# An antibody Fv against a DUF1876 domain-containing protein

The starting design is an antibody Fv that sits along an acidic helix of its target, a DUF1876 domain-containing protein. Heavy-chain CDR-H3 covers the helix, CDR-H2 reaches a neighbouring strand, and the light chain meets the helix end and the loop beyond. Every structure and outcome here is computed, not measured.

Target: MQEVVPMENRWNVEVTFEEDGTRTAATARLTGPNAPDCVGHGYSRRNPHDKPEPKIGEEVATARALSNLAHELLEKAAADIEAVTHQEAHLHA

Starting design: VH: QVQLVQSGAEVKKPGASVKVSCKASGYDFDKYAINWMRQAPGQGLEWMGWIYPLNDKTTYADKFQGRVTFTLDTSISTAYMELSRLRSDDTAVYYCARQRKYTNNLDYWGQGTLVTVSS VL: DVVMTQSPLSLPVTLGQPASISCRSSQSLLNSNGYTYLHWYLQKPGQSPQLLIYLASVRAKGVPDRFSGSGSGTDFTLKISRVEAEDVGVYYCMQGLQDPYTFGQGTKLEIK

A model of the two together, with the target as the first chain:
């Protein structure tokens, strides 16, 4: 059996959901070879008097989770830079 | 211009409860955990736990489990710490501080709130 | 719980001279992610604590370069190359690796 090490580095983002009646919670988890352990969370909420519309809640929660994951990645990258330079760093999107 | 501004000093009797507020400004409140510490007069710092505004997750130090509750009002970017069944050895300055994720350091601190518990 | 032990607890220093503060943890503060979760804070008289050094050796923004941190594993040192009057206060080490986060007892630095 031959083991082939890919030349490209590939990461995946998996989004999962949790519902509690009026709130949709999305979790965006980054995975892959040497991927940082970063997770993004996003939430959407509906008025309890409105009809439930799960797809809209999931779309909004997902967008917020992905935005949060991007922030998490920038913070992690800043910390990695600081560990090398010994100076506080700030990264912007 | 990250700033954490705490509520004013309180005097309480044993058995009462106290609720200290910590209003955050100058950053996205949802992105950083708020930690709570206390410092008894002439003593060192003691960690009480944290709350993460994004999902309301809390962690309490075992010593305070069952007596302390952390809550939020995200509409005004404010965290609260409530300590119940107060006793005289709860007399301390209580601090909130913002925790930076991944490095876990406390980069900005409130000015402190003196809580005095006396009969 | 991770016990943090500082020495000395009282540190009188002559102005302009170096100072050194030790902090020892009861277990390693090195995480599998490569970070060493040891932080230093200074509490000046009448003030809140302020961050000085994090991850053992990273100076926070605005902290003068006369402050340096070093160490790994369980033994850590904060050094001030030339003590100035504004450096007076209580220095705390803290571990941020695992709950409960814990502080050393504090080292009171004062000018003799």
């Amino acid at each position: 059996m031959q083991e082939v090490v890919p030349m490209e580095n590939r990461w995946n983002v998996e989004v999962t959901f949790e519902e509690d009646g009026t709130r949709t919670a999305a979790t965006a988890r980054l995975t892959g070879p040497n991927a940082p352990d970063c997770v993004g969370h996003g939430y959407s909420r509906r008025n309890p008097h409105d009809k439930p519309e799960p797809k809209i809640g999931e779309e909004v929660a997902t967008a917020r989770a992905l935005s949060n994951l991007a922030h998490e990645l920038l913070e992690k990258a800043a910390a990695d830079i600081e560990a090398v330079t010994h100076q506080e760093a700030h990264l912007h999107a | 211009q990250v700033q954490l501004v705490q509520s004013g000093a309180e005097v309480k009797k044993p058995g009462a409860s106290v609720k200290v507020s910590c209003k955050a400004s100058g950053y996205d409140f949802d992105k950083y955990a708020i930690n709570w510490m206390r410092q008894a007069p002439g003593q060192g710092l003691e960690w009480m736990g944290w709350i993460y505004p994004l999902n309301d997750k809390t962690t309490y130090a075992d010593k305070f489990q069952g007596r302390v509750t952390f809550t939020l009002d995200t509409s005004i970017s404010t965290a609260y710490m409530e300590l119940s069944r107060l006793r005289s050895d709860d007399t301390a300055v209580y601090y909130c501080a913002r925790q930076r994720k991944y490095t876990n350091n406390l980069d900005y601190w409130g000015q402190g709130t003196l809580v005095t518990v006396s009969s | 719980d991770v016990v943090m032990t500082q020495s000395p607890l009282s540190l009188p220093v002559t102005l302009g001279q170096p100072a050194s503060i030790s902090c020892r943890s009861s277990q390693s503060l090195l995480n599998s992610n490569g970070y060493t979760y040891l932080h230093w804070y200074l509490q000046k008289p009448g003030q809140s604590p302020q961050l000085l050094i994090y991850l053992a050796s990273v100076r926070a923004k605005g902290v003068p370069d006369r402050f340096s941190g070093s160490g790994s594993g369980t033994d850590f040192t904060l050094k001030i190359s030339r003590v100035e009057a504004e450096d007076v206060g209580v220095y705390y080490c803290m571990q941020g690796l695992q709950d409960p986060y814990t502080f050393g007892q504090g080292t009171k630095l004062e000018i003799k």

Residues are numbered sequentially along each chain, not by an antibody scheme. Each step modifies the baseline, the best design so far.

## CDR-H3 and the light chain along the helix

Step 1, heavy-chain R100D, is predicted to be very harmful. Arg100 forms salt bridges with target Glu75 and Glu82, whereas the aspartate variant cannot be placed reliably. A negative charge between those glutamates probably turns attraction into repulsion.

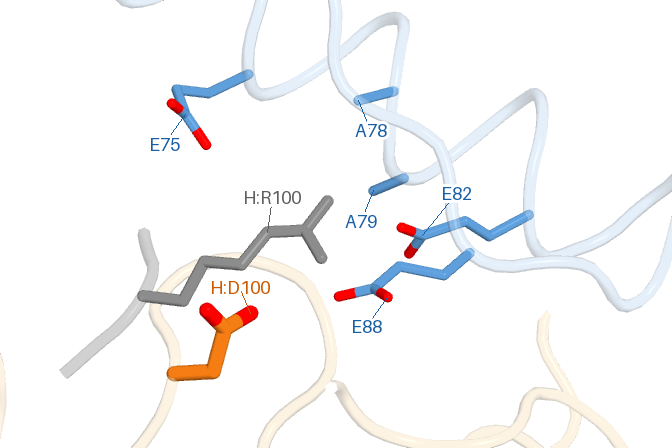
Heavy-chain R100D, with the old side chain gray, the new one orange, and target residues including Glu75 and Glu82 blue. Only one of the repeated predictions is pictured each time, with dashes for its possible hydrogen bonds; the discussion ignores those that don't recur across predictions.

In step 2, light-chain Y35E, the modelled interface deteriorates. Tyr35 hydrogen-bonds to target Lys76 and Asp80 and rests against Ala79 and Ala83. Glutamate leaves the docking uncertain, perhaps because Asp80 repels it.

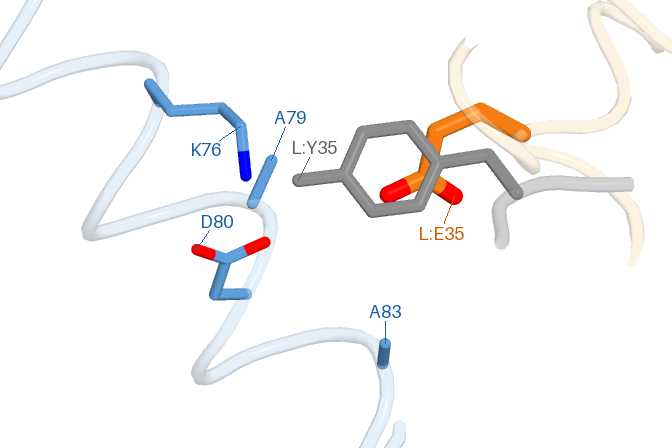
Light-chain Y35E beside target Lys76, Ala79, Asp80 and Ala83.

Step 3, light-chain Y35W, is far inferior by the score. No dependable pose emerges. Tryptophan is still aromatic, but lacks tyrosine's hydroxyl and may be too bulky here.

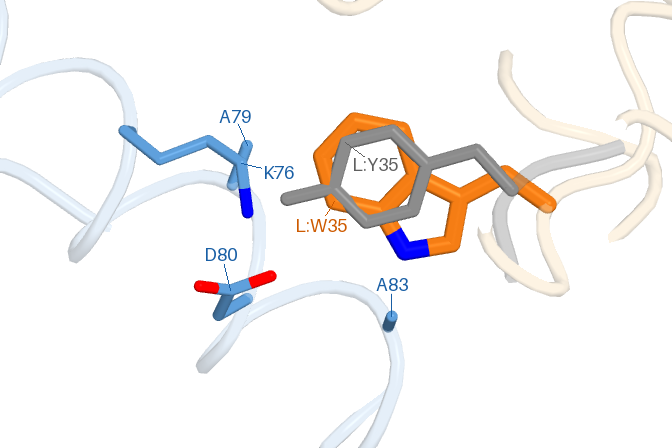
Light-chain Y35W with target Lys76, Ala79, Asp80 and Ala83.

Light-chain Y54H, step 4, is predicted to be harmless, but is not kept. This framework tyrosine packs against target Glu82 and Glu88 and hydrogen-bonds to Glu82. Histidine retains only the hydrogen bond, suggesting that the packing is dispensable.

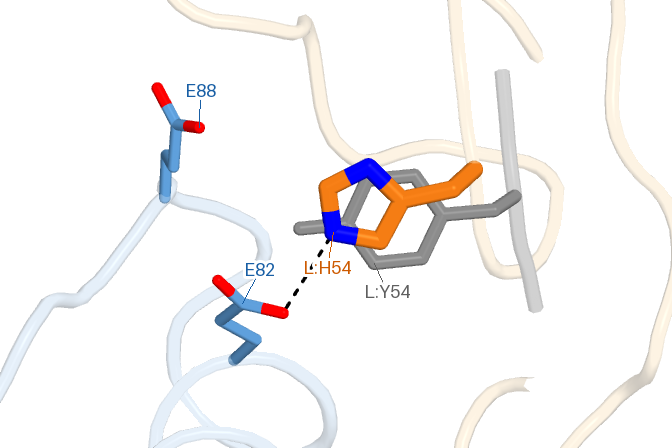
Light-chain Y54H near target Glu82 and Glu88.

Step 5, heavy-chain N105R, is expected to enhance affinity and joins the baseline. Asn105 has no stable contact, while arginine forms salt bridges with target Glu82 and Glu88. Heavy-chain Arg100 meanwhile switches from Glu82 to Glu88. A long, positive side chain plausibly reaches acids that asparagine cannot.

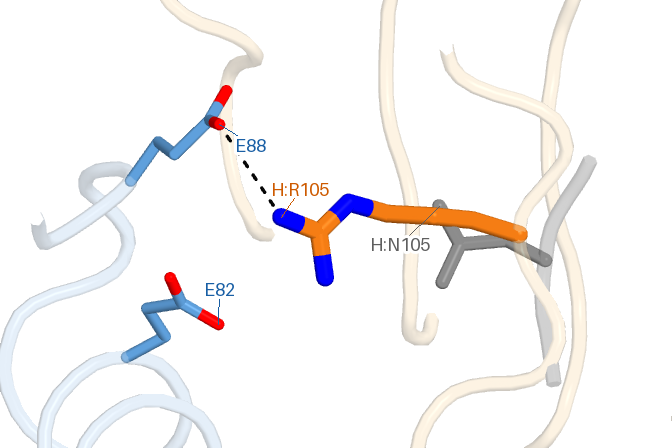
Heavy-chain N105R near target Glu82 and Glu88.

## CDR-H1, the CDR-H3 tip and CDR-L2

With heavy-chain K31Y, step 6, the modelled interface improves, and the substitution is kept. Lys31 lies against target His71; tyrosine covers both His71 and Asn68. Its flat ring probably offers this stretch of helix a broader packing surface.

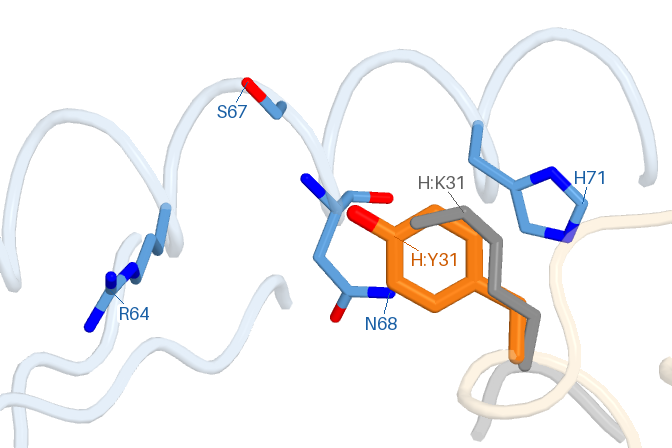
Heavy-chain K31Y with target Arg64, Ser67, Asn68 and His71.

Step 7 pairs heavy-chain Y102R with light-chain S57R and is level by the score, so neither is kept. Tyr102 packs against target Cys38, Glu72, Glu75 and Lys76 and hydrogen-bonds to Glu72; arginine touches only Lys76. Light-chain Arg57 trades serine's hydrogen bond to target His86 for packing. Added positive charge may offset the lost contacts, but the two effects cannot be separated.

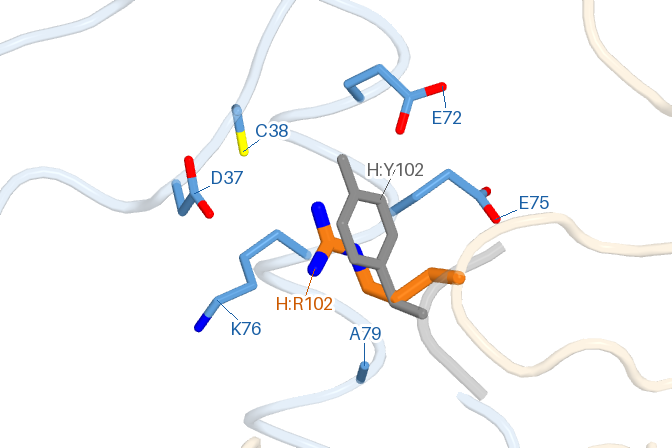
Heavy-chain Y102R among target Cys38, Glu72, Glu75 and Lys76.

Step 8, heavy-chain Y31K with light-chain V58N, is expected to reduce affinity sharply. In the baseline, Tyr31 covers target Asn68 and His71, and Val58 nestles against Glu82, His86 and Gln87. The variant has no trustworthy placement. Undoing step 6 probably costs something, and a polar replacement for valine may add to it.

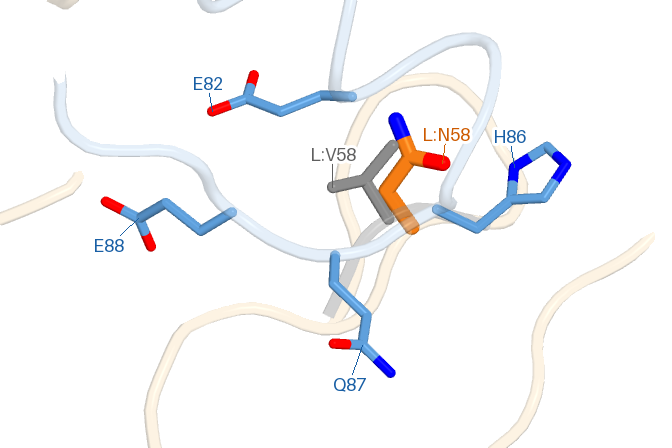
Light-chain V58N among target Glu82, His86, Gln87 and Glu88.

Light-chain S57E, step 9, leaves the modelled interface about as good as before and is not adopted. Glutamate preserves the hydrogen bond to target His86 and adds packing against it. This position seems to tolerate even an acid.

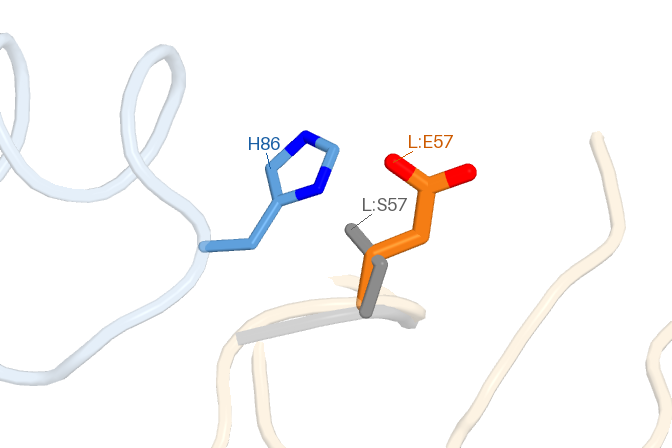
Light-chain S57E next to target His86.

Step 10 combines heavy-chain Y102D with light-chain V58L and is predicted to be very harmful. Tyr102 on the helix and Val58 at its end both pack broadly, and without them the pose is unresolved. Aspartate may be repelled by target Glu72 and Glu75, and leucine may crowd the loop, but neither is tested alone.

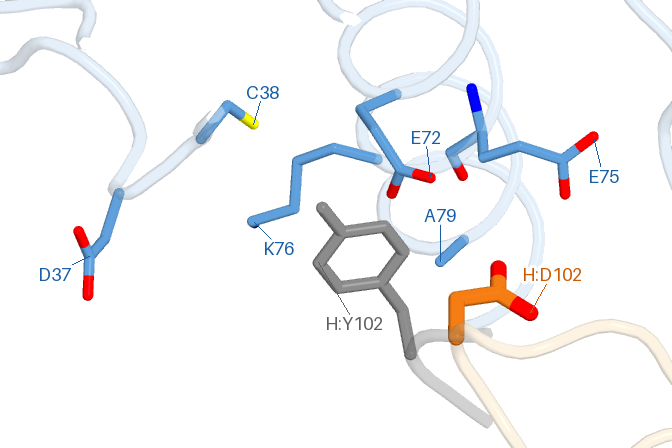
Heavy-chain Y102D among target Cys38, Glu72, Glu75 and Lys76.

## The light chain at the helix end and loop

Step 11, light-chain Y35K with light-chain S57R, is superior by the score, and both enter the baseline. Lys35 keeps the packing against target Ala79 and Ala83 and replaces hydrogen bonds to Asp80 with a salt bridge, though it sits near the target's positive Lys76. Arg57 again leans on target His86, while heavy-chain Arg105 loses its bridge to Glu88. Better charge matching may explain the gain, which belongs to the pair.

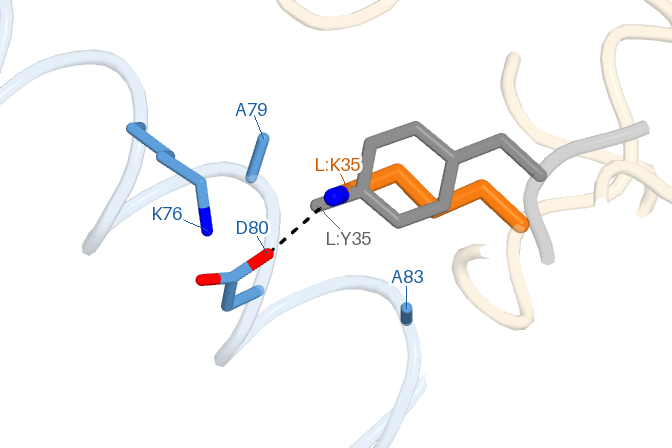
Light-chain Y35K beside target Lys76, Ala79, Asp80 and Ala83.

Light-chain K61S, step 12, is predicted to be harmless, and the baseline stands. Both residues hydrogen-bond to target Glu88 through their backbone, which likely explains why the side chain matters little.

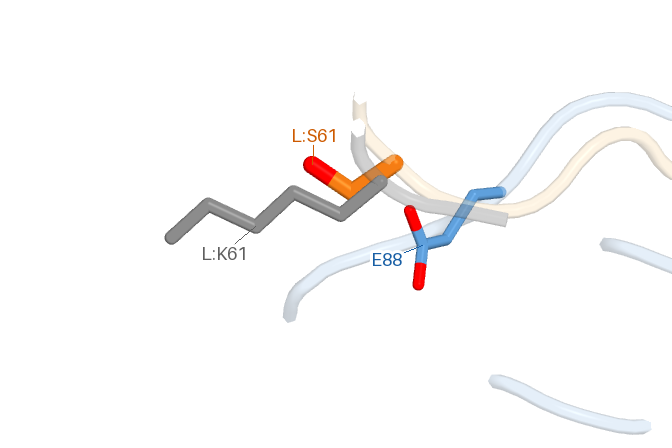
Light-chain K61S next to target Glu88.

In step 13, light-chain V58N alone, the modelled interface deteriorates badly. Valine packs against target Glu82, His86, Gln87 and Glu88. Asparagine hydrogen-bonds to His86 and the Glu82 backbone, but packs only against His86. The new bonds apparently cannot repay the loss of a snug nonpolar fit, and this substitution could account for much of step 8.

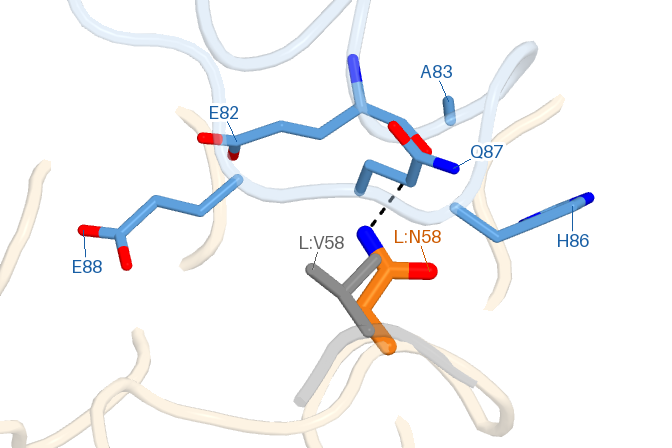
Light-chain V58N with target Glu82, Ala83, His86, Gln87 and Glu88.

## The helix face and the neighbouring strand

Step 14, heavy-chain Y31L with heavy-chain R100G, is far inferior by the score. Leucine keeps target His71 but loses Asn68, and glycine gives up the salt bridge to Glu75. A new hydrogen bond from heavy-chain Tyr32 to Glu75 does not rescue the design. Steps 1 and 6 suggest that either substitution could contribute.

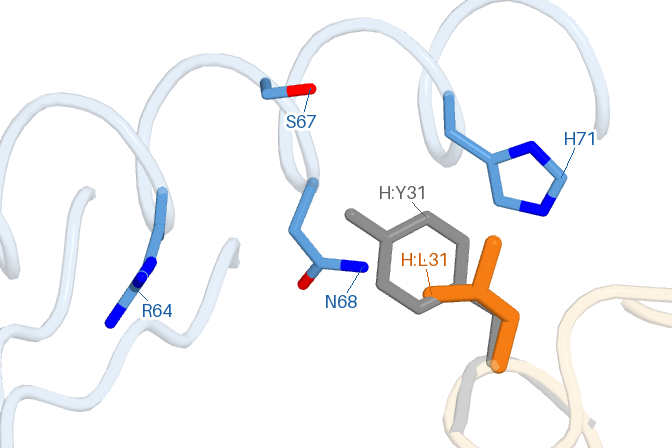
Heavy-chain Y31L with target Arg64, Ser67, Asn68 and His71.

Light-chain K35N, step 15, is expected to reduce affinity. Lysine bridges to target Asp80 and lies across Ala79 and Ala83, whereas asparagine only grazes Ala83. Heavy-chain Thr103 also slips off Ala79, so the cost may partly lie in disturbed neighbours.

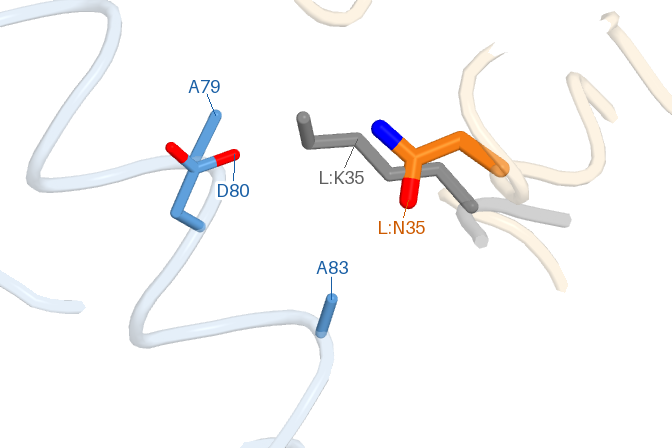
Light-chain K35N beside target Ala79, Asp80 and Ala83.

Step 16, heavy-chain T103A, is predicted to be very harmful. Threonine rests on target Ala79, and alanine makes no lasting contact. Heavy-chain Tyr102 also loses its hold on target Cys38 and Glu72, suggesting that Thr103 helps position the CDR-H3 tip.

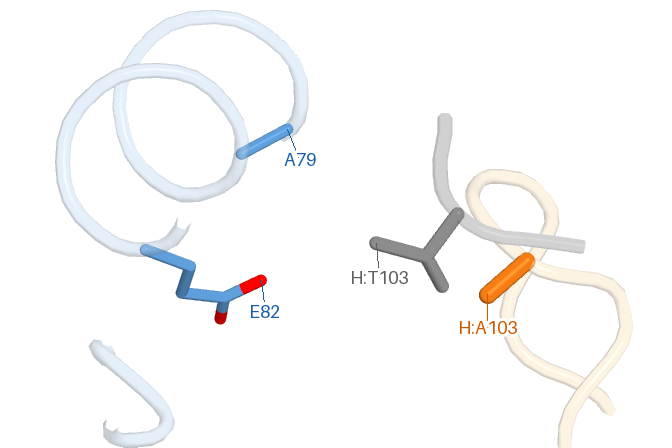
Heavy-chain T103A near target Ala79 and Glu82.

Heavy-chain L54F, step 17, is inferior by the score. Leucine spans target His41 and Tyr43 on the strand and Asn68 on the helix. Phenylalanine keeps only the strand contacts, and heavy-chain Tyr31 parts from target His71. The rigid ring may fit this junction less well.

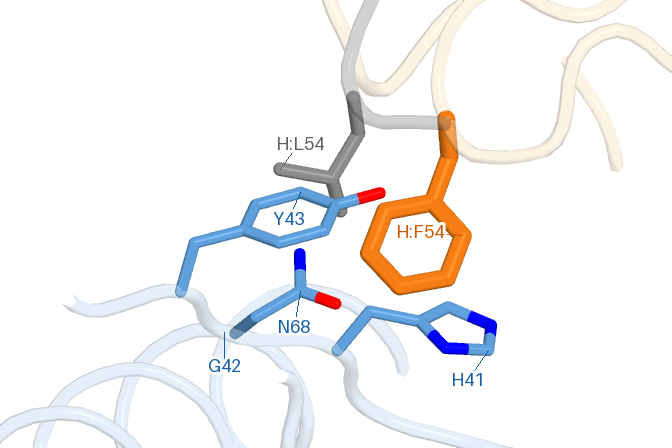
Heavy-chain L54F with target His41, Gly42, Tyr43 and Asn68.

Step 18, light-chain K35G, is expected to leave affinity about unchanged and is not kept. Glycine loses the bridge to target Asp80 and merely brushes Ala83, but light-chain Asn33 now hydrogen-bonds to Asp80 and light-chain Leu55 meets Glu82. These neighbours may compensate; the contacts of position 35 itself do not explain why glycine fares better than asparagine.

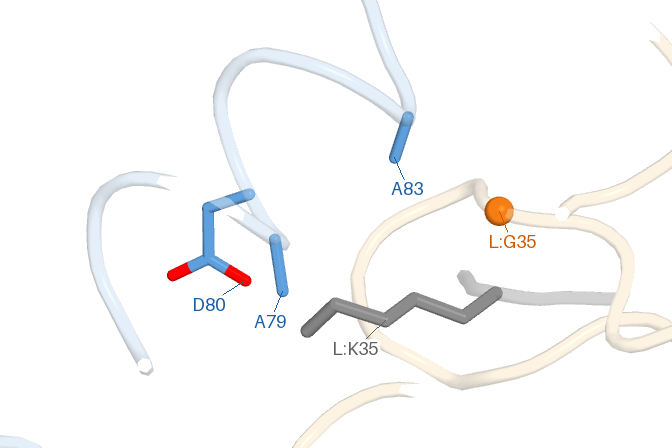
Light-chain K35G beside target Ala79, Asp80 and Ala83.

## The whole interface

The best design is the one from step 11, carrying heavy-chain K31Y and N105R and light-chain Y35K and S57R. It is far superior to the start by the score, and its interface is predicted with confidence.

Final design: VH: QVQLVQSGAEVKKPGASVKVSCKASGYDFDYYAINWMRQAPGQGLEWMGWIYPLNDKTTYADKFQGRVTFTLDTSISTAYMELSRLRSDDTAVYYCARQRKYTNRLDYWGQGTLVTVSS VL: DVVMTQSPLSLPVTLGQPASISCRSSQSLLNSNGKTYLHWYLQKPGQSPQLLIYLARVRAKGVPDRFSGSGSGTDFTLKISRVEAEDVGVYYCMQGLQDPYTFGQGTKLEIK

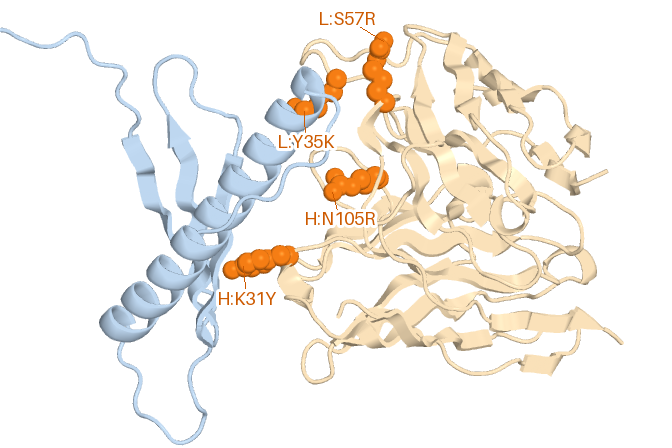
The final complex, with the target pale blue, the binder pale orange, and side chains that differ from the start as orange spheres.

The predictions favor positive charge facing the acidic helix: heavy-chain Arg100 at target Glu75, heavy-chain Lys101 at Glu72, and light-chain Lys35 at Asp80, although glycine does about as well in that last position. Heavy-chain Arg105 is also favored, though its salt bridges are not evident in the final model.

They also favor well-fitted packing. In the heavy chain, that means Tyr31 on target Asn68 and His71, Leu54 between strand and helix, and Thr103 on target Ala79. Heavy-chain Tyr102 makes broad contact, though it is never changed alone. In the light chain, the compact, nonpolar Val58 matters greatly, while positions 54, 57 and 61 appear tolerant.

The predictions disfavor acids facing the helix's acids, tryptophan or asparagine at light-chain 35, asparagine at light-chain 58, phenylalanine at heavy-chain 54, and trimming heavy-chain Thr103 to alanine.